Editing a nanobody against a Bacteroidales nucleotidyl transferase domain

Target, a polymerase nucleotidyl transferase domain-containing protein: MKRPQIVEQIRKALAQVAPDAQAILYGSEARGEARPDSDIDLLILVDGNKLTVNEEDRIITPLYDIEIETGVQINARVLLKKIWENRPFQTPFIFNVMKEGIVL

Starting nanobody: QVQLQESGGGLVQPGGSLRLSCAASGSISSFYRMGWYRQDPGKGRELVALITRSGYASYAGSVKGRFTISRDNAKNTVYLEMSSLKPEDTAVYYCNAIRRTEDGGLEEFWGQGTQVTVSS

Here is the predicted structure of the unmutated complex.
Amino acid sequence: MKRPQIVEQIRKALAQVAPDAQAILYGSEARGEARPDSDIDLLILVDGNKLTVNEEDRIITPLYDIEIETGVQINARVLLKKIWENRPFQTPFIFNVMKEGIVL
Amino acid sequence: QVQLQESGGGLVQPGGSLRLSCAASGSISSFYRMGWYRQDPGKGRELVALITRSGYASYAGSVKGRFTISRDNAKNTVYLEMSSLKPEDTAVYYCNAIRRTEDGGLEEFWGQGTQVTVSS
């Protein structure tokens, strides 16, 4: 990790709004190749059978505050854990998360 | 593909007001985030304001209390209401929108920009 202070802010924010979620860092930050202006790519896996727009926004909202404060774009995606566990290994996204992902 | 077109820029005196509009060629309800960036020559783009699908808005400290972002899903348009404008607000303003793809990636869309000039 090149920017561990921002990643720690993310981890703390998620612990407040979604303590049972599993956050996975991927992309250039996970590979140790991030530059100061690189995005932070994040997959957030939540338990349950349904994920509404309001619940997703509630989880992601504190990350947007971090983005504006730090100037570093945070690309976060919230998925149901059960959907993630049943996805095939067919897309570049899935492959990259499985290959390089770091559980926070 | 969705296209974003900004309008409403122009020349205004300090203390003045402008309303920027960002019209999308398609539905904006699929974008989980839309926002406004600005850029001075020779500088990077600065995120000024963003708005989520549920209507949460966040602002850079330099514009908080002076700028308001809003969205109208029926018109597929995002607005930036700018008041108490300062010479430091002079920049090209860009509309931005982000949605997820089915394969788990992101699609990011940008307008061509609209010039805002604050000068006496």
């Amino acid at each position: 990790m090149k920017r561990p202070q921002i990643v720690e802010q993310i981890r703390k924010a998620l612990a407040q709004v979604a303590p049972d979620a599993q956050a996975i860092l991927y992309g250039s930050e996970a590979r140790g190749e991030a530059r100061p202006d690189s995005d932070i790519d994040l997959l957030i896996l939540v338990d349950g059978n349904k994920l509404t727009v309001n619940e997703e926004d509630r989880i992601i909202t504190p990350l947007y505050d971090i983005e504006i404060e730090t100037g570093v774009q945070i690309n976060a995606r919230v998925l149901l854990k059960k959907i993630w566990e049943n996805r095939p290994f067919q897309t570049p996204f899935i492959f990259n998360v499985m290959k390089e992902g770091i559980v926070l | 593909q969705v296209q974003l077109q900004e309008s409403g820029g122009g020349l205004v005196q300090p203390g003045g007001s402008l309303r920027l509009s960002c019209a999308a060629s398609g539905s904006i309800s699929s974008f989980y985030r839309m926002g406004w960036y600005r850029q001075d020559p020779g500088k990077g783009r600065e995120l000024v304001a963003l708005i989520t699908r549920s209507g949460y808005a966040s602002y850079a400290g330099s514009v908080k209390g002076r700028f308001t972002i809003s969205r109208d899903n029926a018109k597929n348009t995002v607005y930036l209401e700018m008041s108490s404008l300062k010479p430091e607000d002079t920049a090209v303003y860009y509309c931005n929108a982000i949605r997820r793809t089915e394969d788990g990636g992101l699609e990011e869309f940008w307008g061509q920009g609209t010039q805002v000039t604050v000068s006496s």

The site combines a target helix, carrying acidic Glu56, Asp57, Asp65 and Glu67 among Thr61, Tyr64 and Ile68, with a strand bearing Asn75, Ala76 and Arg77. The binder's CDR1 and CDR2 face the helix, and CDR3 reaches the strand. Numbering is sequential along each chain, not by an antibody scheme.

Every structure and outcome here is computed, and nothing is measured. Each mutant is built on and compared with the template, the best design so far, and its edits are kept only if it improves on that template.

1. Problem: Is Arg100Tyr + Leu106Phe a favourable change for binding the target? Solution: Yes, it is predicted to be favourable, and both edits enter the template. In CDR3, Arg100 forms a salt bridge with target Glu56 but lies near the equally positive Arg77. Tyr100 gives up the bridge, keeps a hydrogen bond to the Ala76 backbone and packs against Ala76 and Arg77, plausibly relieving repulsion. Phe106 rests on target Asn75, as leucine does.

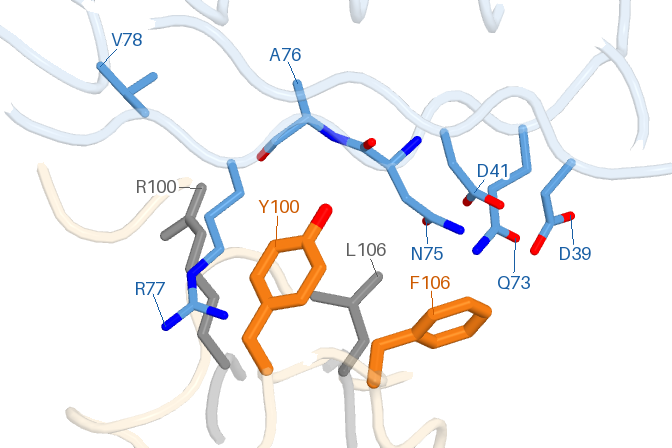
Arg100Tyr + Leu106Phe near target Asn75, Ala76 and Arg77, with old side chains gray, new ones orange and target residues blue. Dashes in these pictures mark polar contacts in a single prediction; only those that persist from model to model count as bonds in the text.

2. Problem: Tighter or looser binding after Arg33Val + Tyr56Leu? Solution: Much looser, by prediction, with no reliable pose. In the template, Arg33 of CDR1 lies against target Tyr64 and pairs with Glu67, while Tyr56 of CDR2 touches Thr61 and hydrogen-bonds to Asp65. Neither replacement can make those polar links, though either could be responsible.

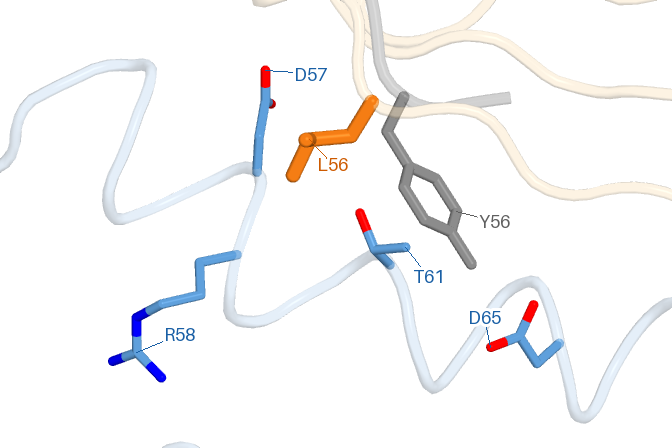
Tyr56Leu beside target Asp57, Thr61 and Asp65.

3. Problem: Any binding benefit from Tyr59Val + Tyr100Asp? Solution: None, it is a large predicted liability. Asp100 gains a salt bridge with target Arg77 but loses tyrosine's contacts with Ala76, and binder Ser58 loses its bond to Asp65. Position 59 in CDR2 only grazes target Ile68 either way. The new charge pair apparently cannot cover the losses.

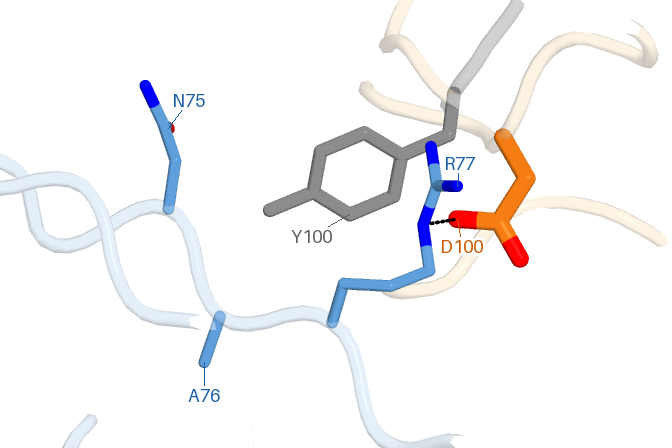
Tyr100Asp beside target Asn75, Ala76 and Arg77.

4. Problem: Predict the outcome of Arg33Tyr + Tyr59Arg on complex formation. Solution: It is predicted to be strongly disfavoured, and no trustworthy pose emerges. Neutral tyrosine cannot reproduce the salt bridge from Arg33 to target Glu67, a possible cause, although replacing Tyr59 at the edge of the interface may also matter.

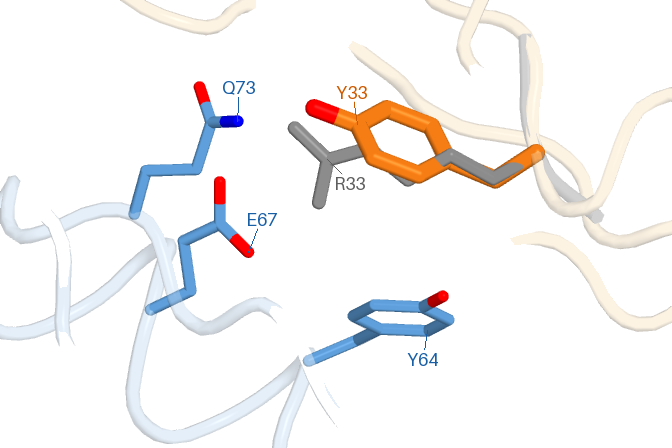
Arg33Tyr, laid onto the template's pose, near target Tyr64 and Glu67.

5. Problem: After Met34Ile + Gly104Ile, does binding go down? Solution: No, predicted binding goes up, and both edits are carried forward. Neither isoleucine, in CDR1 or CDR3, touches the target steadily, whereas Gly104 brushes target Arg77 and Phe93. Binder Tyr32 gains a hydrogen bond to Glu56 and packing on Glu56 and Ile60, while Thr52 and Tyr100 lose their bonds to Asp57 and Ala76. The effect may be indirect, through loop shape.

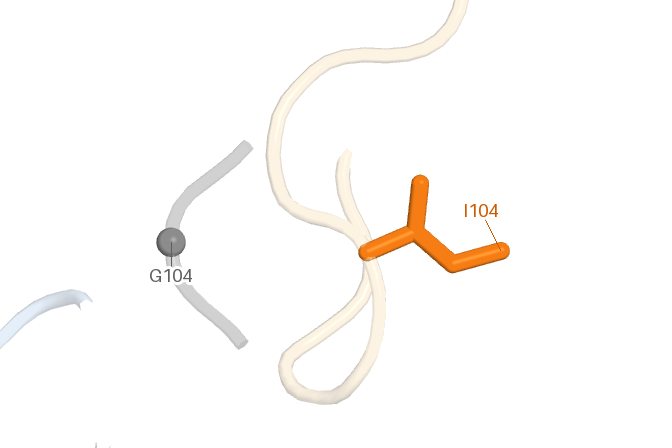
Gly104Ile, with the old binder laid onto the new pose and no target residue near enough to draw.

6. Problem: Would Ser54Phe + Ser58Thr be favourable for binding? Solution: No, the prediction is unfavourable. Ser54 in CDR2 hydrogen-bonds to target Asp57 through both backbone and side chain, whereas Phe54 merely packs on Val53 and Asp57. Thr58 keeps serine's bond to Asp65 and adds contact with Tyr64 and Ile68. Depriving the Asp57 carboxylate of partners seems the likelier cost.

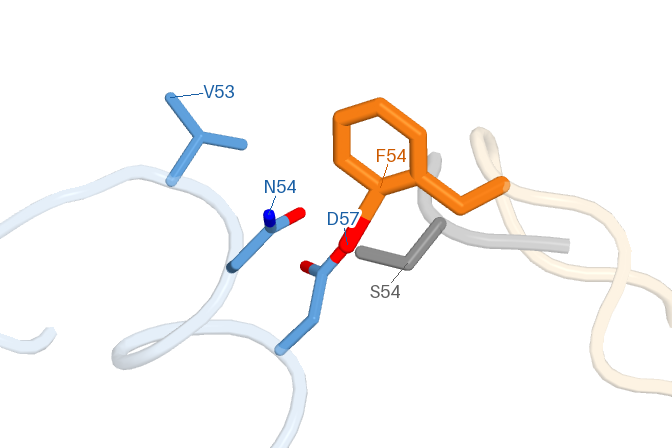
Ser54Phe beside target Val53, Asn54 and Asp57.

7. Problem: Is binding tighter or looser with Arg33Tyr + Thr52Val? Solution: Far looser in the model. Tyr33 still meets target Tyr64 but offers Glu67 a neutral hydrogen bond in place of a salt bridge. Val52 in CDR2 keeps threonine's contact with Tyr64, yet neighbouring Ser54 loses a bond to Asp57. Both acids seem less well served.

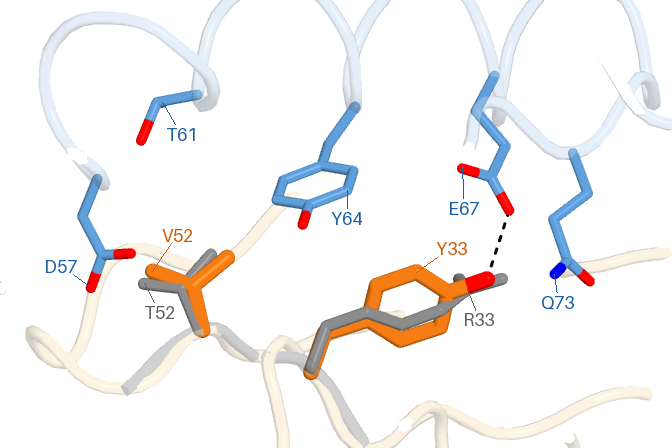
Arg33Tyr + Thr52Val near target Asp57, Tyr64 and Glu67.

8. Problem: Does Arg33Thr + Tyr59Lys bring any benefit? Solution: No, it is a predicted liability. Thr33 retains the packing on target Tyr64, but is short and uncharged, and the Glu67 bridge disappears. Lys59, like tyrosine, hardly reaches Ile68. This suggests that packing alone is insufficient at position 33, though Lys59 may share the blame.

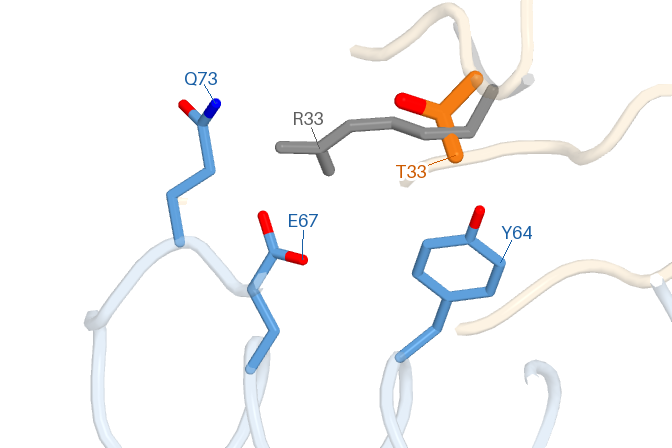
Arg33Thr near target Tyr64, Glu67 and Gln73.

9. Problem: What does Leu50Ile + Tyr59Gly do to complex formation? Solution: The model strongly disfavours it. The edited CDR2 positions keep their contacts, 50 against target Tyr64 and 59 faintly against Ile68, so these do not explain the drop. Elsewhere, binder Tyr56 loses packing on Asp65 and Tyr100 a hydrogen bond to Arg77. Perhaps Tyr59 supports the binder's own structure.

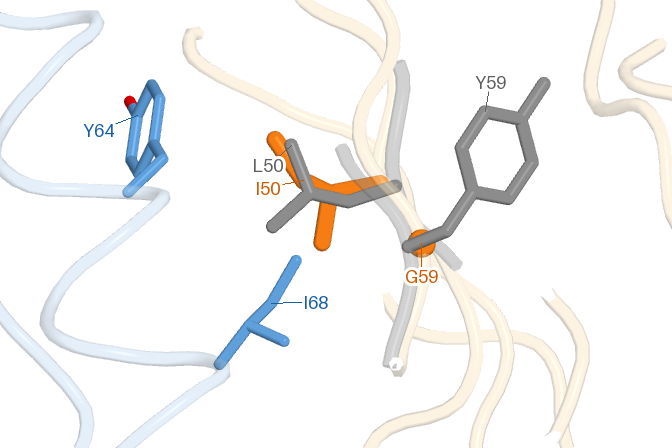
Leu50Ile + Tyr59Gly near target Tyr64 and Ile68.

10. Problem: Does binding fall after Tyr32Arg + Arg33His? Solution: Yes, it is predicted to fall steeply. Arg32 abandons tyrosine's contacts with target Glu56 and Ile60 for hydrogen bonds to Tyr64 and the Ala76 backbone. His33 packs on and bonds to Tyr64 but leaves Glu67, and binder Arg53 loses a salt bridge with Asp57. New contacts elsewhere evidently fail to offset the lost charge pairs.

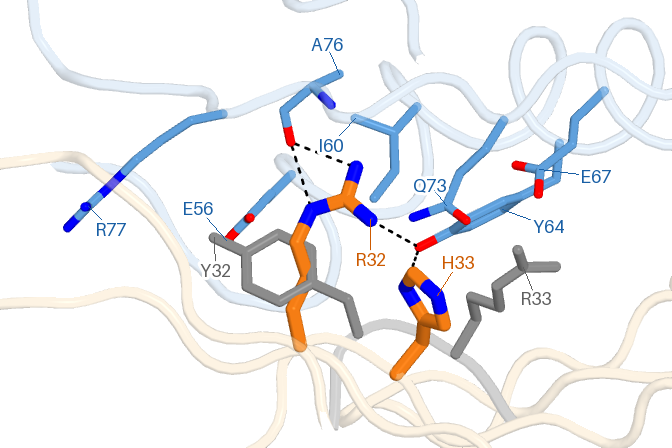
Tyr32Arg + Arg33His near target Glu56, Ile60, Tyr64, Glu67 and Ala76.

11. Problem: Is Ser54Tyr + Tyr100Trp a favourable change? Solution: No, it is computed to be unfavourable. Tyr54, like phenylalanine, lies against target Val53 and Asp57 without serine's hydrogen bonds. Trp100 reaches target Phe93 but drops tyrosine's bond to Arg77, and binder Glu102 loses its salt bridge there. Extra aromatic surface seems a poor trade for polar pairing.

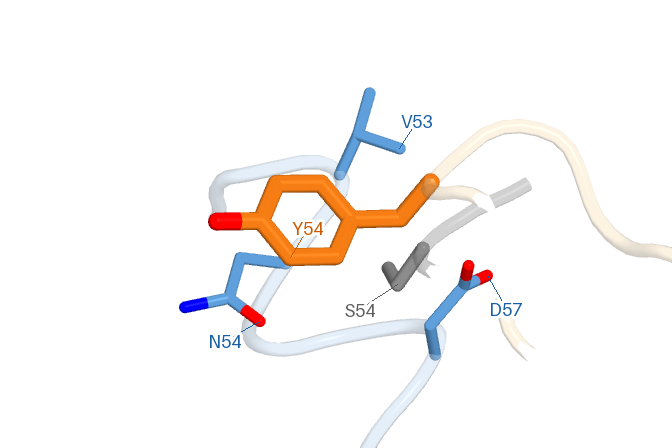
Ser54Tyr beside target Val53, Asn54 and Asp57.

12. Problem: Tighter or looser after Arg33Phe + Tyr56Trp? Solution: Much looser is the prediction, and the binder finds no dependable pose. Phenylalanine has no charge for target Glu67, and bulkier tryptophan lacks the hydroxyl that Tyr56 offers Asp65. Without a pose, either explanation remains a guess.

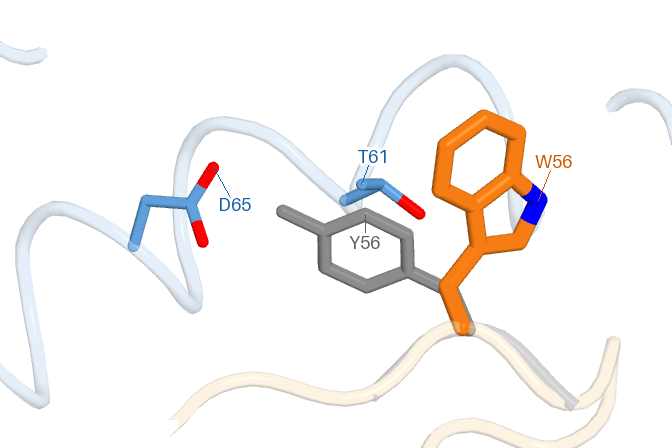
Tyr56Trp, laid onto the template's pose, near target Thr61 and Asp65.

13. Problem: Any benefit from Tyr56Leu + Ile98Arg? Solution: Yes, a predicted benefit, and both edits join the template. In CDR3, Ile98 only packs on target Gln73, while the longer, charged Arg98 adds a salt bridge with Glu67 and hydrogen bonds to Gln73 and Asn75, plausibly driving the gain. Leu56 leaves Asp65 and rests on Asp57 and Thr61. The pose shifts, with binder Thr52 regaining Asp57 and Tyr32 releasing Glu56 and Ile60. Leucine's acceptance here points to Arg33Val as the trouble in mutant 2.

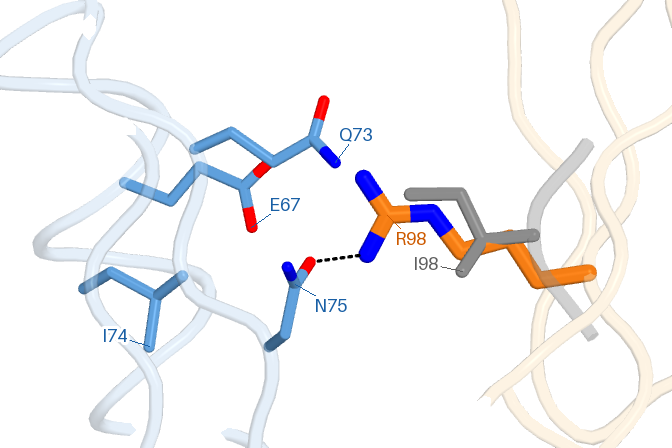
Ile98Arg near target Glu67, Gln73, Ile74 and Asn75.

14. Problem: Predict how Ser58Tyr + Tyr100Phe affects complex formation. Solution: It is expected to be disfavoured. Tyr58 still bonds to target Asp65 and adds packing on Tyr64 and Ile68. Phe100 extends its packing from Arg77 to Leu79 and Phe93 but lacks the hydroxyl that now bonds to Glu56. The pose moves, bringing binder Arg53 near target Arg77, so repulsion may compound the lost bond.

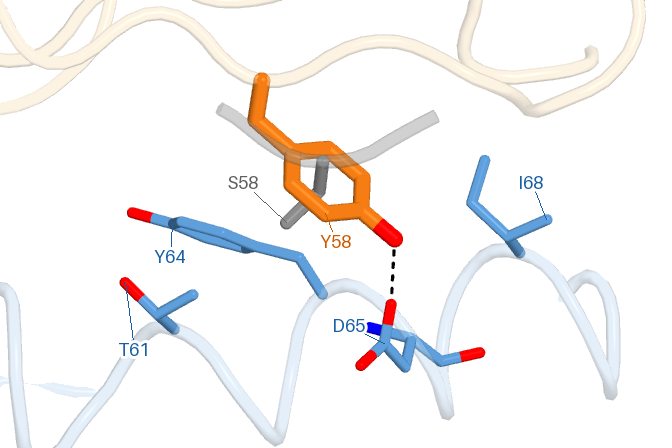
Ser58Tyr near target Tyr64, Asp65 and Ile68.

15. Problem: After Ser58Thr + Arg98Trp, does binding go down? Solution: Yes, predicted binding drops. Trp98 lies along target Gln73, Ile74 and Asn75 without arginine's hydrogen bonds or Glu67 bridge. Thr58 trades serine's bond to Asp65 for packing, and binder Ile104 loses the contacts it now has with Tyr26 and Phe93. Again, packing appears unable to replace polar links.

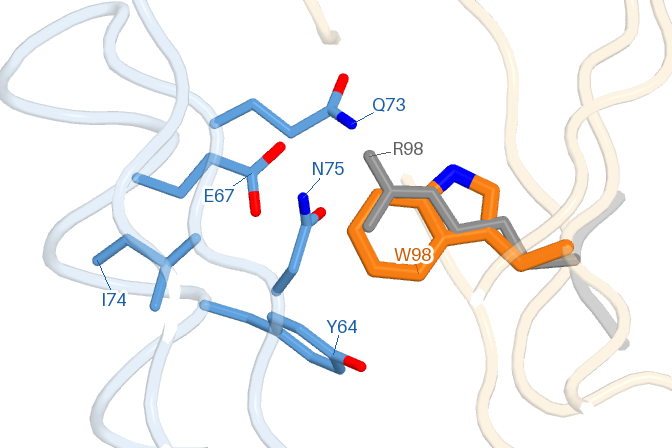
Arg98Trp near target Glu67, Gln73, Ile74 and Asn75.

16. Problem: Would Leu56Pro + Phe106Val favour binding? Solution: No, it is modelled as unfavourable. Pro56 scarcely reaches target Thr61, where leucine covers both Thr61 and Asp57. Val106 loses phenylalanine's contact with Asn75, and binder Ile104 comes off Tyr26. Both replacements seem too short for their patches.

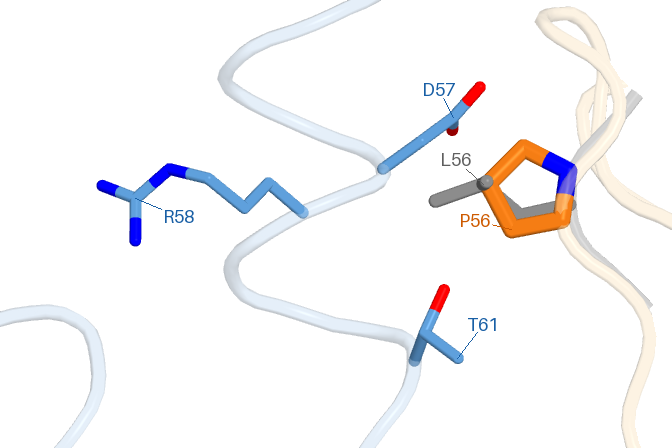
Leu56Pro beside target Asp57, Arg58 and Thr61.

17. Problem: Tighter or looser with Leu56Ile + Glu102Ser? Solution: Neither, really, in the prediction, so the template stands. Ile56 covers target Asp57 and Thr61 as its isomer leucine does, and position 102 in CDR3 only skims Arg87 with either side chain.

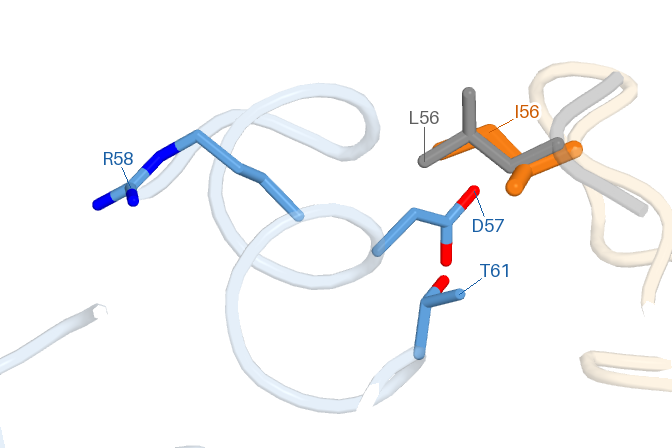
Leu56Ile beside target Asp57, Arg58 and Thr61.

The best design is mutant 13, carrying Met34Ile + Tyr56Leu + Ile98Arg + Arg100Tyr + Gly104Ile + Leu106Phe. It has a confidently modelled interface and is predicted to bind far better than the start.

Its sequence: QVQLQESGGGLVQPGGSLRLSCAASGSISSFYRIGWYRQDPGKGRELVALITRSGLASYAGSVKGRFTISRDNAKNTVYLEMSSLKPEDTAVYYCNARRYTEDIGFEEFWGQGTQVTVSS

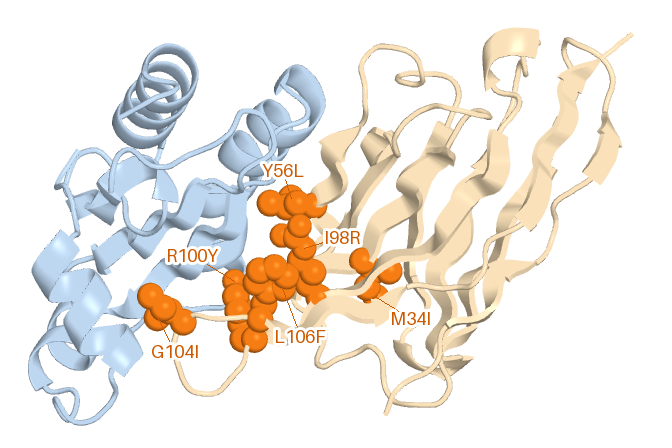
The whole final complex, target pale blue and binder pale orange, with side chains that differ from the start as orange spheres.

The predictions favour a binder that answers the acidic helix with positive charges and small hydrogen-bond donors. Arg33 and Arg98 pair with target Glu67, and Arg53 with Glu56. Thr52 and Ser54 bond to Asp57, and Ser58 to Asp65. Binder Leu47 and Leu50 cover the Tyr64 and Ile68 patch, and leucine or isoleucine suits position 56 over Thr61.

In CDR3, they favour Tyr100, whose ring lies on target Arg77 while its hydroxyl reaches Glu56, a large side chain such as Phe106 over Asn75, and hydrophobic Ile104 against Tyr26, Arg77, Trp84 and Phe93. Position 102 appears tolerant.

Since edits always come in pairs, single-position lessons are inferences. Still, the predictions argue against replacing Arg33 or Arg98, putting aromatics at 54, enlarging Ser58, or shortening 56 and 106. They also counsel keeping Tyr59: it hardly touches the target, yet every mutant that changes it fares worse.